# Designing a minibinder against a bS18 alanine N-acetyltransferase

The surface this binder covers is built from several strands, neighboring loops and the edge of a helix, with hydrophobic and charged side chains close together. It belongs to the target, a [ribosomal protein bS18]-alanine N-acetyltransferase from Methylophilaceae.

Target sequence: MRMEDLDTIMAIEQHIYPYPWTRGNFKDALNSGYSAWLLMHNEAIIGYSLMMLVLDEAHLLNLSIAKAYQKQGLGRYLLEYMVEIAKNNQMANMFLEVRPSNLSAIALYENMGFNEMAIRRGYYPAANGREDAVLMGLAL

Starting minibinder, 85 residues long: SLKEYFDELKKEIAAKFDELVAEGHEKGLTAEEVIEKFKEYLKEMRKYNLENVENTDATEEQLNYFFDEMEKLHVVLFKIPFRNQ

Backbone model:
Amino acid sequence: MRMEDLDTIMAIEQHIYPYPWTRGNFKDALNSGYSAWLLMHNEAIIGYSLMMLVLDEAHLLNLSIAKAYQKQGLGRYLLEYMVEIAKNNQMANMFLEVRPSNLSAIALYENMGFNEMAIRRGYYPAANGREDAVLMGLAL
Amino acid sequence: SLKEYFDELKKEIAAKFDELVAEGHEKGLTAEEVIEKFKEYLKEMRKYNLENVENTDATEEQLNYFFDEMEKLHVVLFKIPFRNQ
């Protein structure tokens, strides 16, 4: 992922999320040297993922597939790639936060072997206040 | 053990993170405001642990690295709950 990709990434991000990351969030990630990757189909960006490697922990921060390409196993494909990068960097665990209302993402993470670790009360913005985050972990 | 020492520090830091997220939402603080409170907490926690390093299995270098990494991580994690407020 590079700065020149951000226009396309922002278009996808804003299309698929009610509370998208900002352009500044992606810029900060690239300037901080996060592990940031694209999923390409015929030179088109169709997905992306960012993770942060901290001590022996990989923190999966964003995993996104363009709406037209969803529900085709591409989320799992990209997640498996990110897990392999984390393993190759000698990480002991991967962690993520997910909305409990995001049933498809939870199903993907459970199928990959992630387990619920904790609840972060009111972590996410929501239409009627806040939504909790489920913290999930995968041993690598 | 060294692992147990840092695992306990991680637990304390995680508890403070959750406290500041709740406080920030309750009081309508910005991401920048809660991040600043968290950085001050880590600064005092680092100072205390460095002053007592001889009572631990850690080195000063390991402690400084740990606190730098914890700050880096939690600053990022704070930006998620305070986006689009």

The binder meets the target with its first and third helices. Every structure and every effect on binding described here is a computed prediction, not a measurement. Each variant carries replacements in the binder and is compared with the parent sequence, the best design up to that point.

## 1. F17T and V76Y

What happens when F17T shrinks a side chain in helix 1 and V76Y enlarges one in helix 3? The pair is predicted to be tolerated, with about the same affinity, so the parent sequence stays. The binder's Phe17 lies against target Arg120 and Tyr123, whereas threonine finds no lasting partner. Tyr76 keeps valine's contacts with target Met52 and Leu61 but loses Tyr34. Both positions may be forgiving, or the effects may cancel.

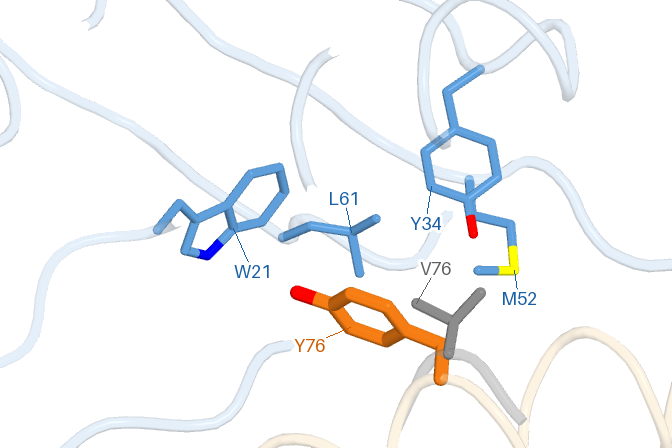
V76Y near target Trp21, Tyr34, Met52 and Leu61, with the old side chain gray, the new one orange and target residues blue. Here and below, any dashes link polar atoms that lie close in one sampled model; the text counts only contacts that most of the models share.

## 2. Y65Q and F66N

How does helix 3 respond to Y65Q and F66N? The variant is predicted to bind far worse and is dropped. Both original rings rest on target Leu55, and with amides in their place no reliable complex emerges. Leucine offers polar side chains no hydrogen bonds, so lost hydrophobic cover is a plausible cause.

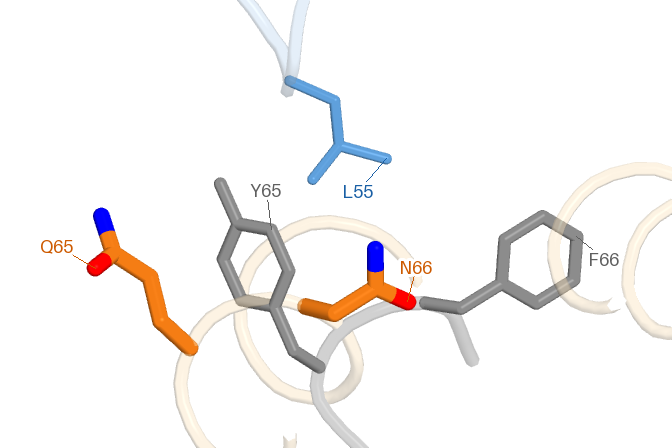
F66N and Y65Q beside target Leu55.

## 3. H25F, Y65H and L77K

What comes of combining H25F in helix 1 with Y65H and L77K in helix 3? Predicted affinity is higher, and this variant becomes the parent sequence.

The binder's Leu77 offers only a backbone hydrogen bond to target Tyr123. Lysine keeps it and adds a hydrogen bond to target His59 and a salt bridge with Glu97, although it also approaches the positive Arg120. Binder Phe25 gives up histidine's hydrogen bonds to target Gly122 and Arg130 while still lying against both, and His65 only grazes target Leu55. The new charge pair is an attractive explanation, but the replacements are not tested separately.

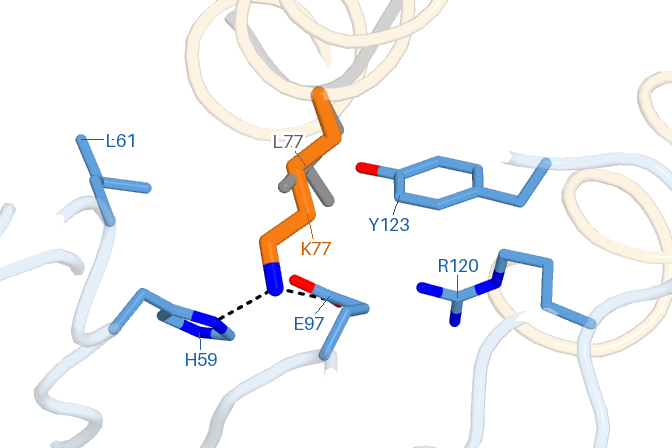
L77K among target His59, Leu61, Glu97, Arg120 and Tyr123.

## 4. F17Q, E69M and L73H

Where do F17Q, E69M and L73H take the design? They bring a large predicted loss and are not kept. In the parent sequence, Phe17 touches target Arg120, Glu69 touches Leu55, and Leu73 sits on Val54 and His59. The variant has no dependable binding arrangement to inspect. A polar ring may be a poor substitute for leucine against the target's strands.

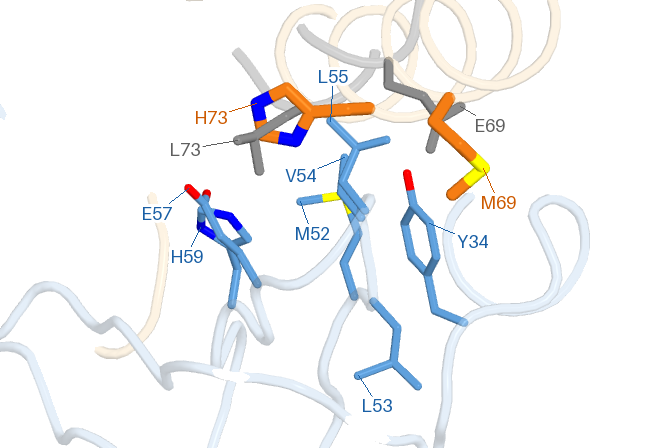
L73H and E69M near target Val54, Leu55, Glu57 and His59.

## 5. L73T and N84S

What is the effect of L73T together with N84S in the binder's tail? The pair is expected to reduce affinity sharply, and the parent sequence stands. Thr73 still reaches target His59 but no longer Val54. Ser84 hydrogen-bonds to target Tyr17, Asn102 and Tyr109, where asparagine has no regular partner, while binder Phe17 and Val21 leave target Arg120. New bonds at the tail apparently cannot make up for lost packing along the helices.

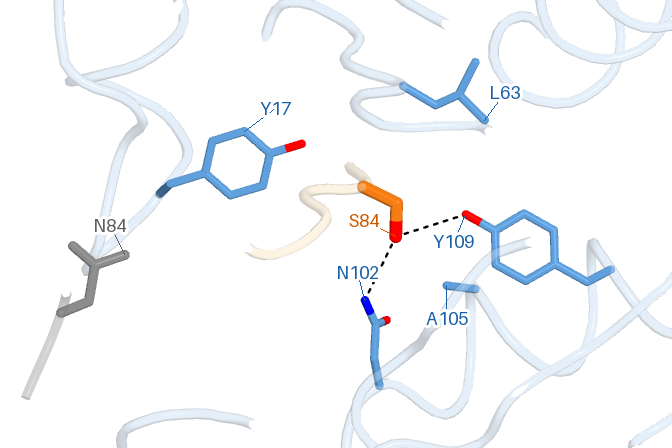
N84S near target Tyr17, Asn102 and Tyr109, with the old binder laid onto the new pose.

## 6. F25R, E69L and V76A

How do F25R, E69L and V76A fare together? This variant is predicted to bind much worse and is set aside. Binder Arg25 hydrogen-bonds to the backbone of target Gly122, but puts a positive charge beside Arg130, where phenylalanine is neutral. Leu69 adds target Val54 to its Leu55 contact, and Ala76 only brushes Tyr34, which valine rests on. The binder shifts, and its Phe17 and Val21 lose target Arg120. Repulsion between the arginines may contribute.

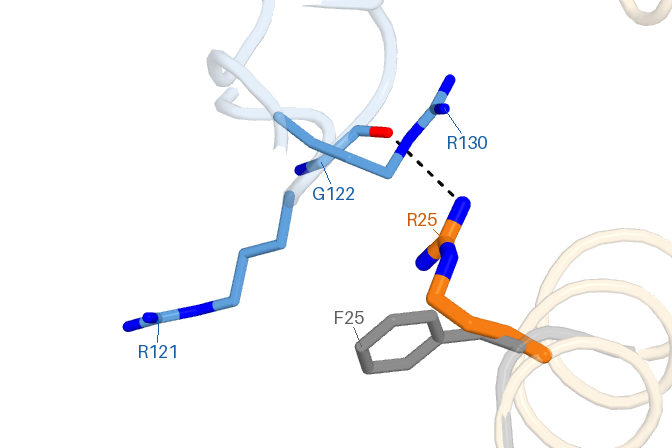
F25R near target Arg121, Gly122 and Arg130, with the old binder laid onto the new pose.

## 7. E32A and K77Y

What follows from E32A in helix 2 and K77Y in helix 3? Predicted affinity is far lower, so neither is retained. Binder Glu32 has no lasting target contact, while Lys77 bonds with target His59 and Glu97. The variant yields no trustworthy complex. A bulky, neutral tyrosine cannot form the salt bridge, which makes it the likelier cause, though an effect of Ala32 on the fold remains possible.

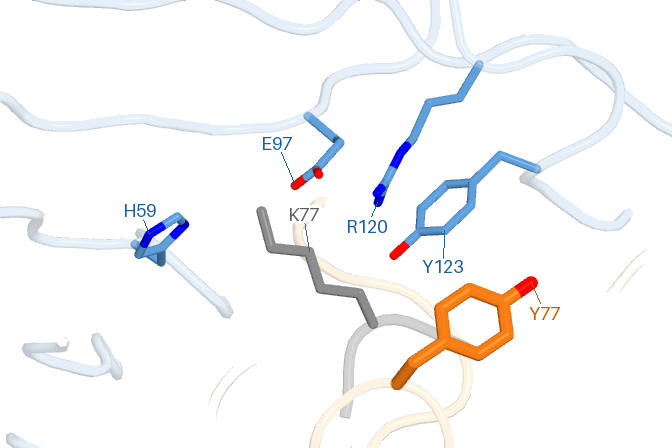
K77Y beside target His59, Glu97, Arg120 and Tyr123.

## 8. K72F and R83Q

What do K72F in helix 3 and R83Q in the tail do? They are predicted to be strongly damaging and are discarded. Phe72 keeps lysine's contact with target Met52 and adds Tyr34. Gln83 touches target Tyr17 and bonds to the Tyr19 backbone, where arginine has no stable partner. Binder Val21 loses target Arg120, and binder Lys3 and Asp7 approach target Asp56, one attracted and the other repelled. These contacts do not clearly explain so large a drop.

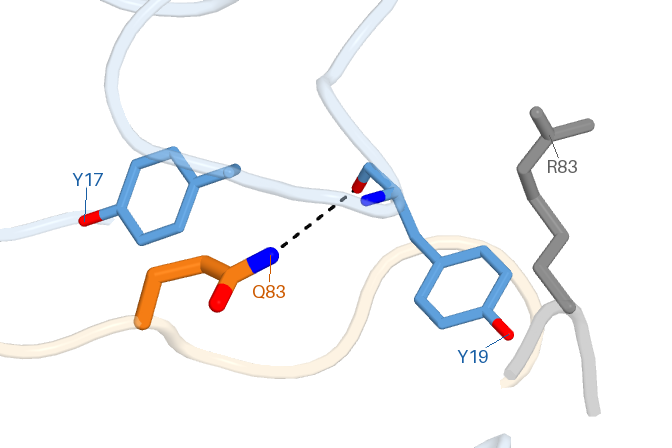
R83Q near target Tyr17 and Tyr19, with the old binder laid onto the new pose.

## 9. F66Y and N84S

What if N84S is paired with F66Y? The result is a steep predicted loss, and the parent sequence is unchanged. Tyr66 lies on target Leu55 as phenylalanine does, and Ser84 bonds to target Tyr17 and Tyr109. Meanwhile, binder Lys10 loses its salt bridge with target Asp56 and its packing on Glu57, and binder Phe17 leaves Arg120. Attaching the tail here may come at the expense of helix 1.

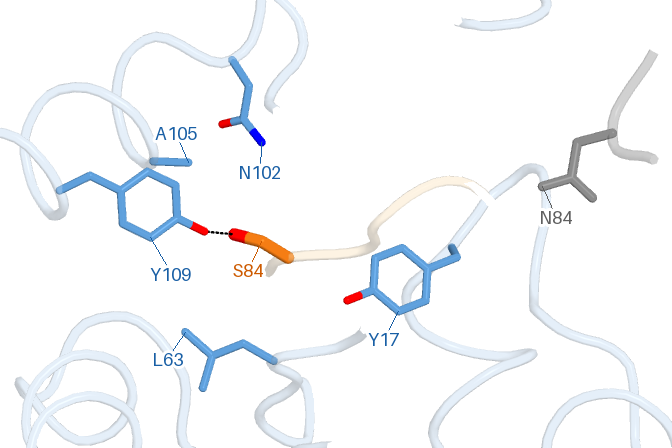
N84S beside target Tyr17, Asn102 and Tyr109, with the old binder laid onto the new pose.

## 10. E69K and Q85R

How do the added positive charges of E69K and Q85R affect the design? They are expected to reduce affinity greatly and are not carried forward. Binder position 69 moves from target Leu55 to Val54, and binder Leu73 loses Val54. Unlike the unattached glutamine, Arg85 engages target Ile16, Tyr17 and Ile65, while binder Phe17 and Val21 lose Arg120. Lysine may also be unsuitable near target Asp56 and Glu57 if it upsets the existing arrangement, but the contacts do not show this directly.

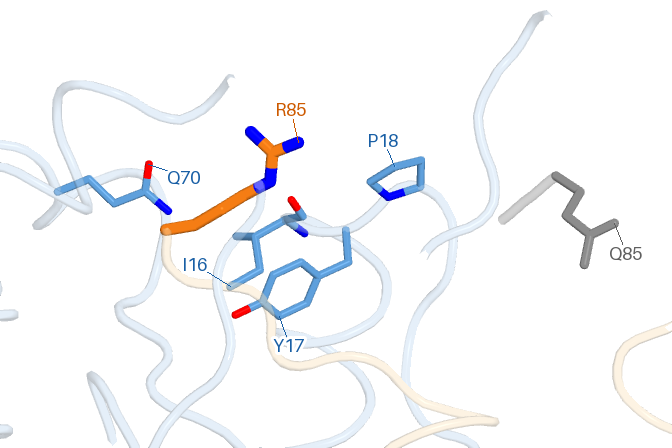
Q85R near target Ile16, Tyr17 and Pro18, with the old binder laid onto the new pose.

## 11. K72L and N84V

What about two hydrophobic replacements, K72L and N84V? The variant is predicted to bind far worse and is left behind. Leu72 touches target Met52 just as lysine does, and Val84 finds new partners in target Ala105 and Tyr109. However, binder Val21 loses target Arg120 and Glu69 loses Leu55. Whether polar or hydrophobic, new contacts at position 84 accompany losses along the helices.

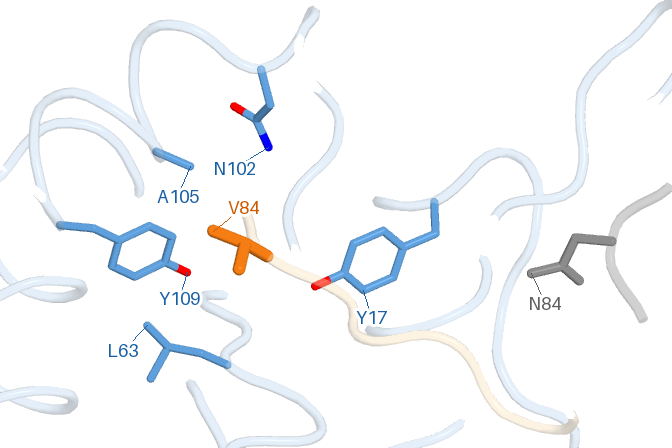
N84V near target Tyr17, Ala105 and Tyr109, with the old binder laid onto the new pose.

## 12. V21E, A22Y and I80Y

How does the binder take V21E and A22Y in helix 1, with I80Y in helix 3? Predicted affinity is lower, so the parent sequence remains. Binder Glu21 trades valine's packing on target Arg120 and Tyr123 for a salt bridge with Arg120, while binder Asp18 switches its own bridge from Arg120 to Arg121. Tyr22 rests on target Arg121, which alanine scarcely reaches, and Tyr80 adds target Asn25 to its Trp21 contact. The new salt bridge seems to displace an existing one at the cost of hydrophobic packing.

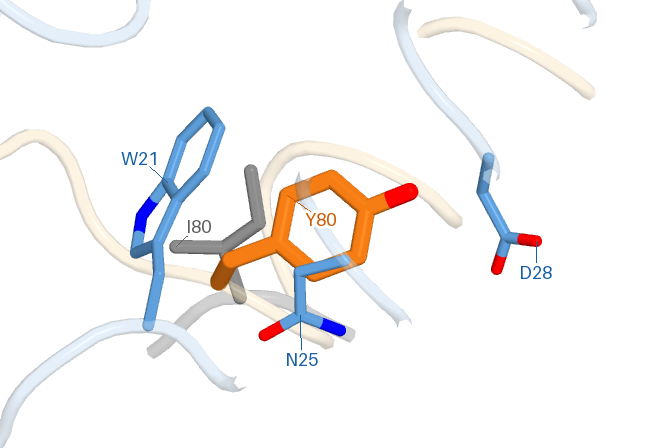
I80Y beside target Trp21, Asn25 and Asp28.

## 13. V21M, P81H and R83N

What results from V21M, P81H and R83N? This is a large predicted gain, and the variant becomes the parent sequence.

The binder settles into a shifted position. Pro81 touches only target Tyr123, whereas His81 lies against Tyr123 and Tyr124 and makes a backbone hydrogen bond to Arg130. Asn83 reaches target Pro125, where arginine is unattached. Binder Met21 skims target Gly122, Tyr123 and Arg130 in place of valine's firmer packing, and binder Phe25 moves from Gly122 to Gly129. A closer fit to this tyrosine-bearing loop probably helps, though no single replacement can take the credit.

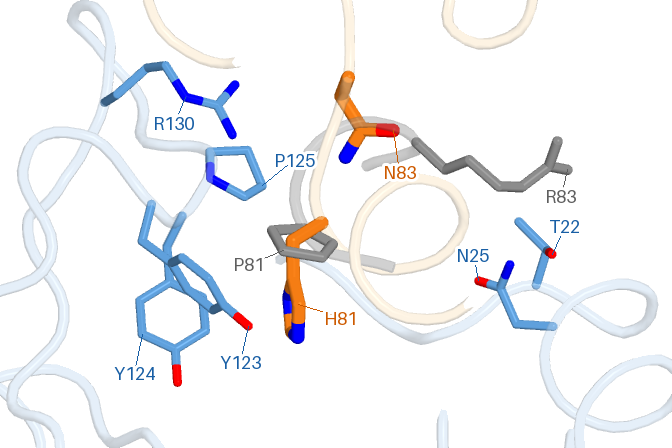
R83N and P81H near target Tyr123, Tyr124, Pro125 and Arg130.

## 14. A22L and V76A

How does A22L in helix 1 combine with V76A in helix 3? The pair is expected to enhance affinity and joins the parent sequence. Neither alanine nor leucine at binder position 22 holds a target contact. Val76 grazes target Met52 and Leu61, and Ala76 grazes Tyr34 and Met52, while binder Asn83 loses Pro125. The contacts leave the gain unexplained. V76A also appears in variant 6, so its value depends on its company or is outweighed there.

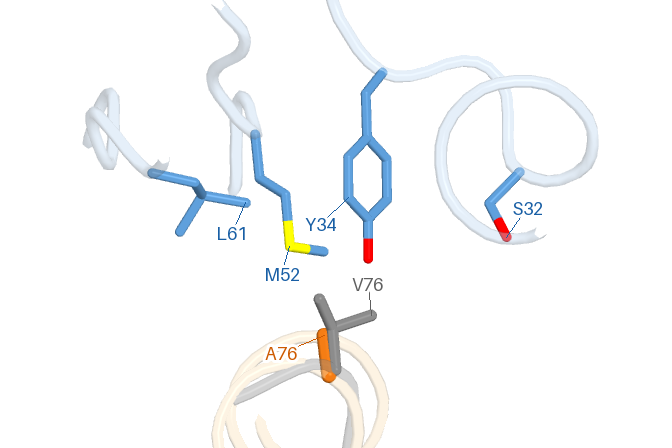
V76A near target Ser32, Tyr34, Met52 and Leu61.

## 15. K79S, I80H and H81V

What happens at the end of helix 3 with K79S, I80H and H81V? The variant is predicted to bind worse and is not adopted. Ser79 keeps the backbone bond to target Asn25, His80 still meets target Trp21 and Asn25, and Val81 retains histidine's contacts with Tyr123, Tyr124 and Arg130. Binder Phe17 and Lys77 even gain packing. Contacts alone do not account for the loss, but the new side chains may fit the same partners less well.

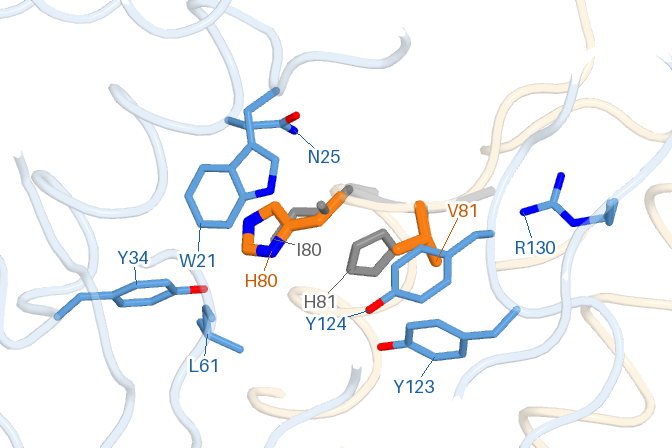
H81V and I80H near target Trp21, Asn25, Tyr123, Tyr124 and Arg130.

## 16. F25N and I80P

What do F25N and I80P bring? They are predicted to be severely damaging, and the parent sequence is kept. The binder's new Asn25 touches target Arg130 but loses phenylalanine's contact with Gly129. Pro80 still meets target Trp21 and Asn25, yet neighboring Lys79 loses its backbone bond to that asparagine, and binder Phe17 leaves target Tyr123. Proline may distort the helix end, while asparagine probably covers less of the loop.

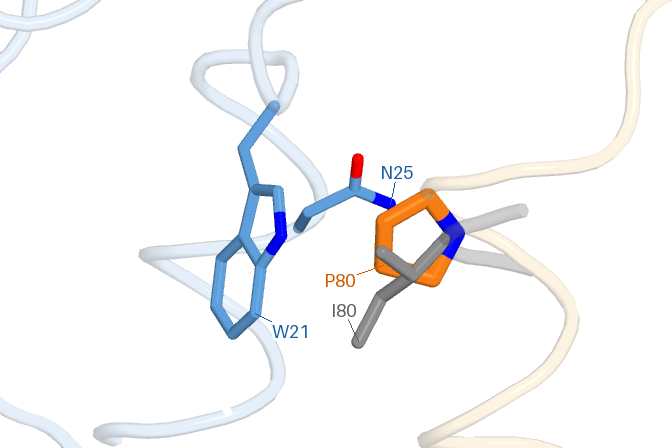
I80P beside target Trp21 and Asn25.

## The resulting design

The best design is variant 14, which carries V21M, A22L, H25F, Y65H, V76A, L77K, P81H and R83N. It is predicted to bind far better than the starting minibinder, with a confidently modelled interface.

Final sequence: SLKEYFDELKKEIAAKFDELMLEGFEKGLTAEEVIEKFKEYLKEMRKYNLENVENTDATEEQLNHFFDEMEKLHVAKFKIHFNNQ

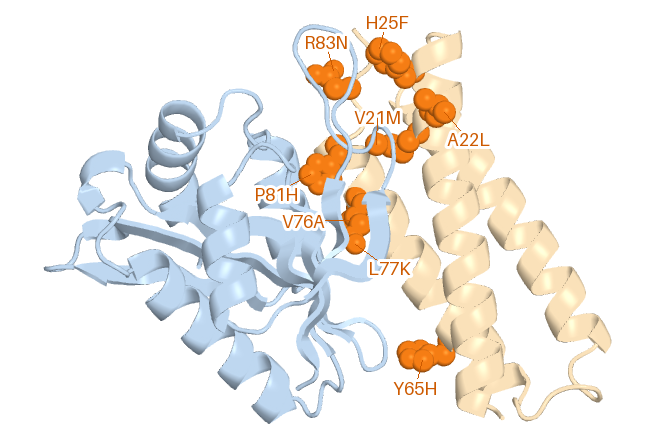
The whole final complex, with the target pale blue, the binder pale orange and side chains that differ from the start as orange spheres.

## What this target wants from a binder

Because replacements come in groups, these preferences are inferences. On the target's strands and the adjoining Leu55, the predictions favor hydrophobic cover: binder Phe66 on Leu55 and Leu73 on Val54 and His59, with Glu69 retained alongside. They also favor complementary charges, with binder Lys10 at target Asp56 and Glu57, Asp18 at Arg120, and Lys77 at Glu97.

Against the target loop from Tyr123 to Arg130, the favored binder residues are rings and nonpolar side chains: Met21, Phe25 and His81, with Phe17 apparently more dispensable. Binder Ile80 supplies a branched hydrophobic partner for target Trp21 and Asn25, and position 76 can be small.

The predictions argue against polar side chains at binder positions 66 and 73, arginine or asparagine at 25, proline at 80, and giving up the lysines at 72 and 77. They also disfavor drawing the tail toward target Tyr17 and Tyr109, where new contacts repeatedly come with lost ones along the helices.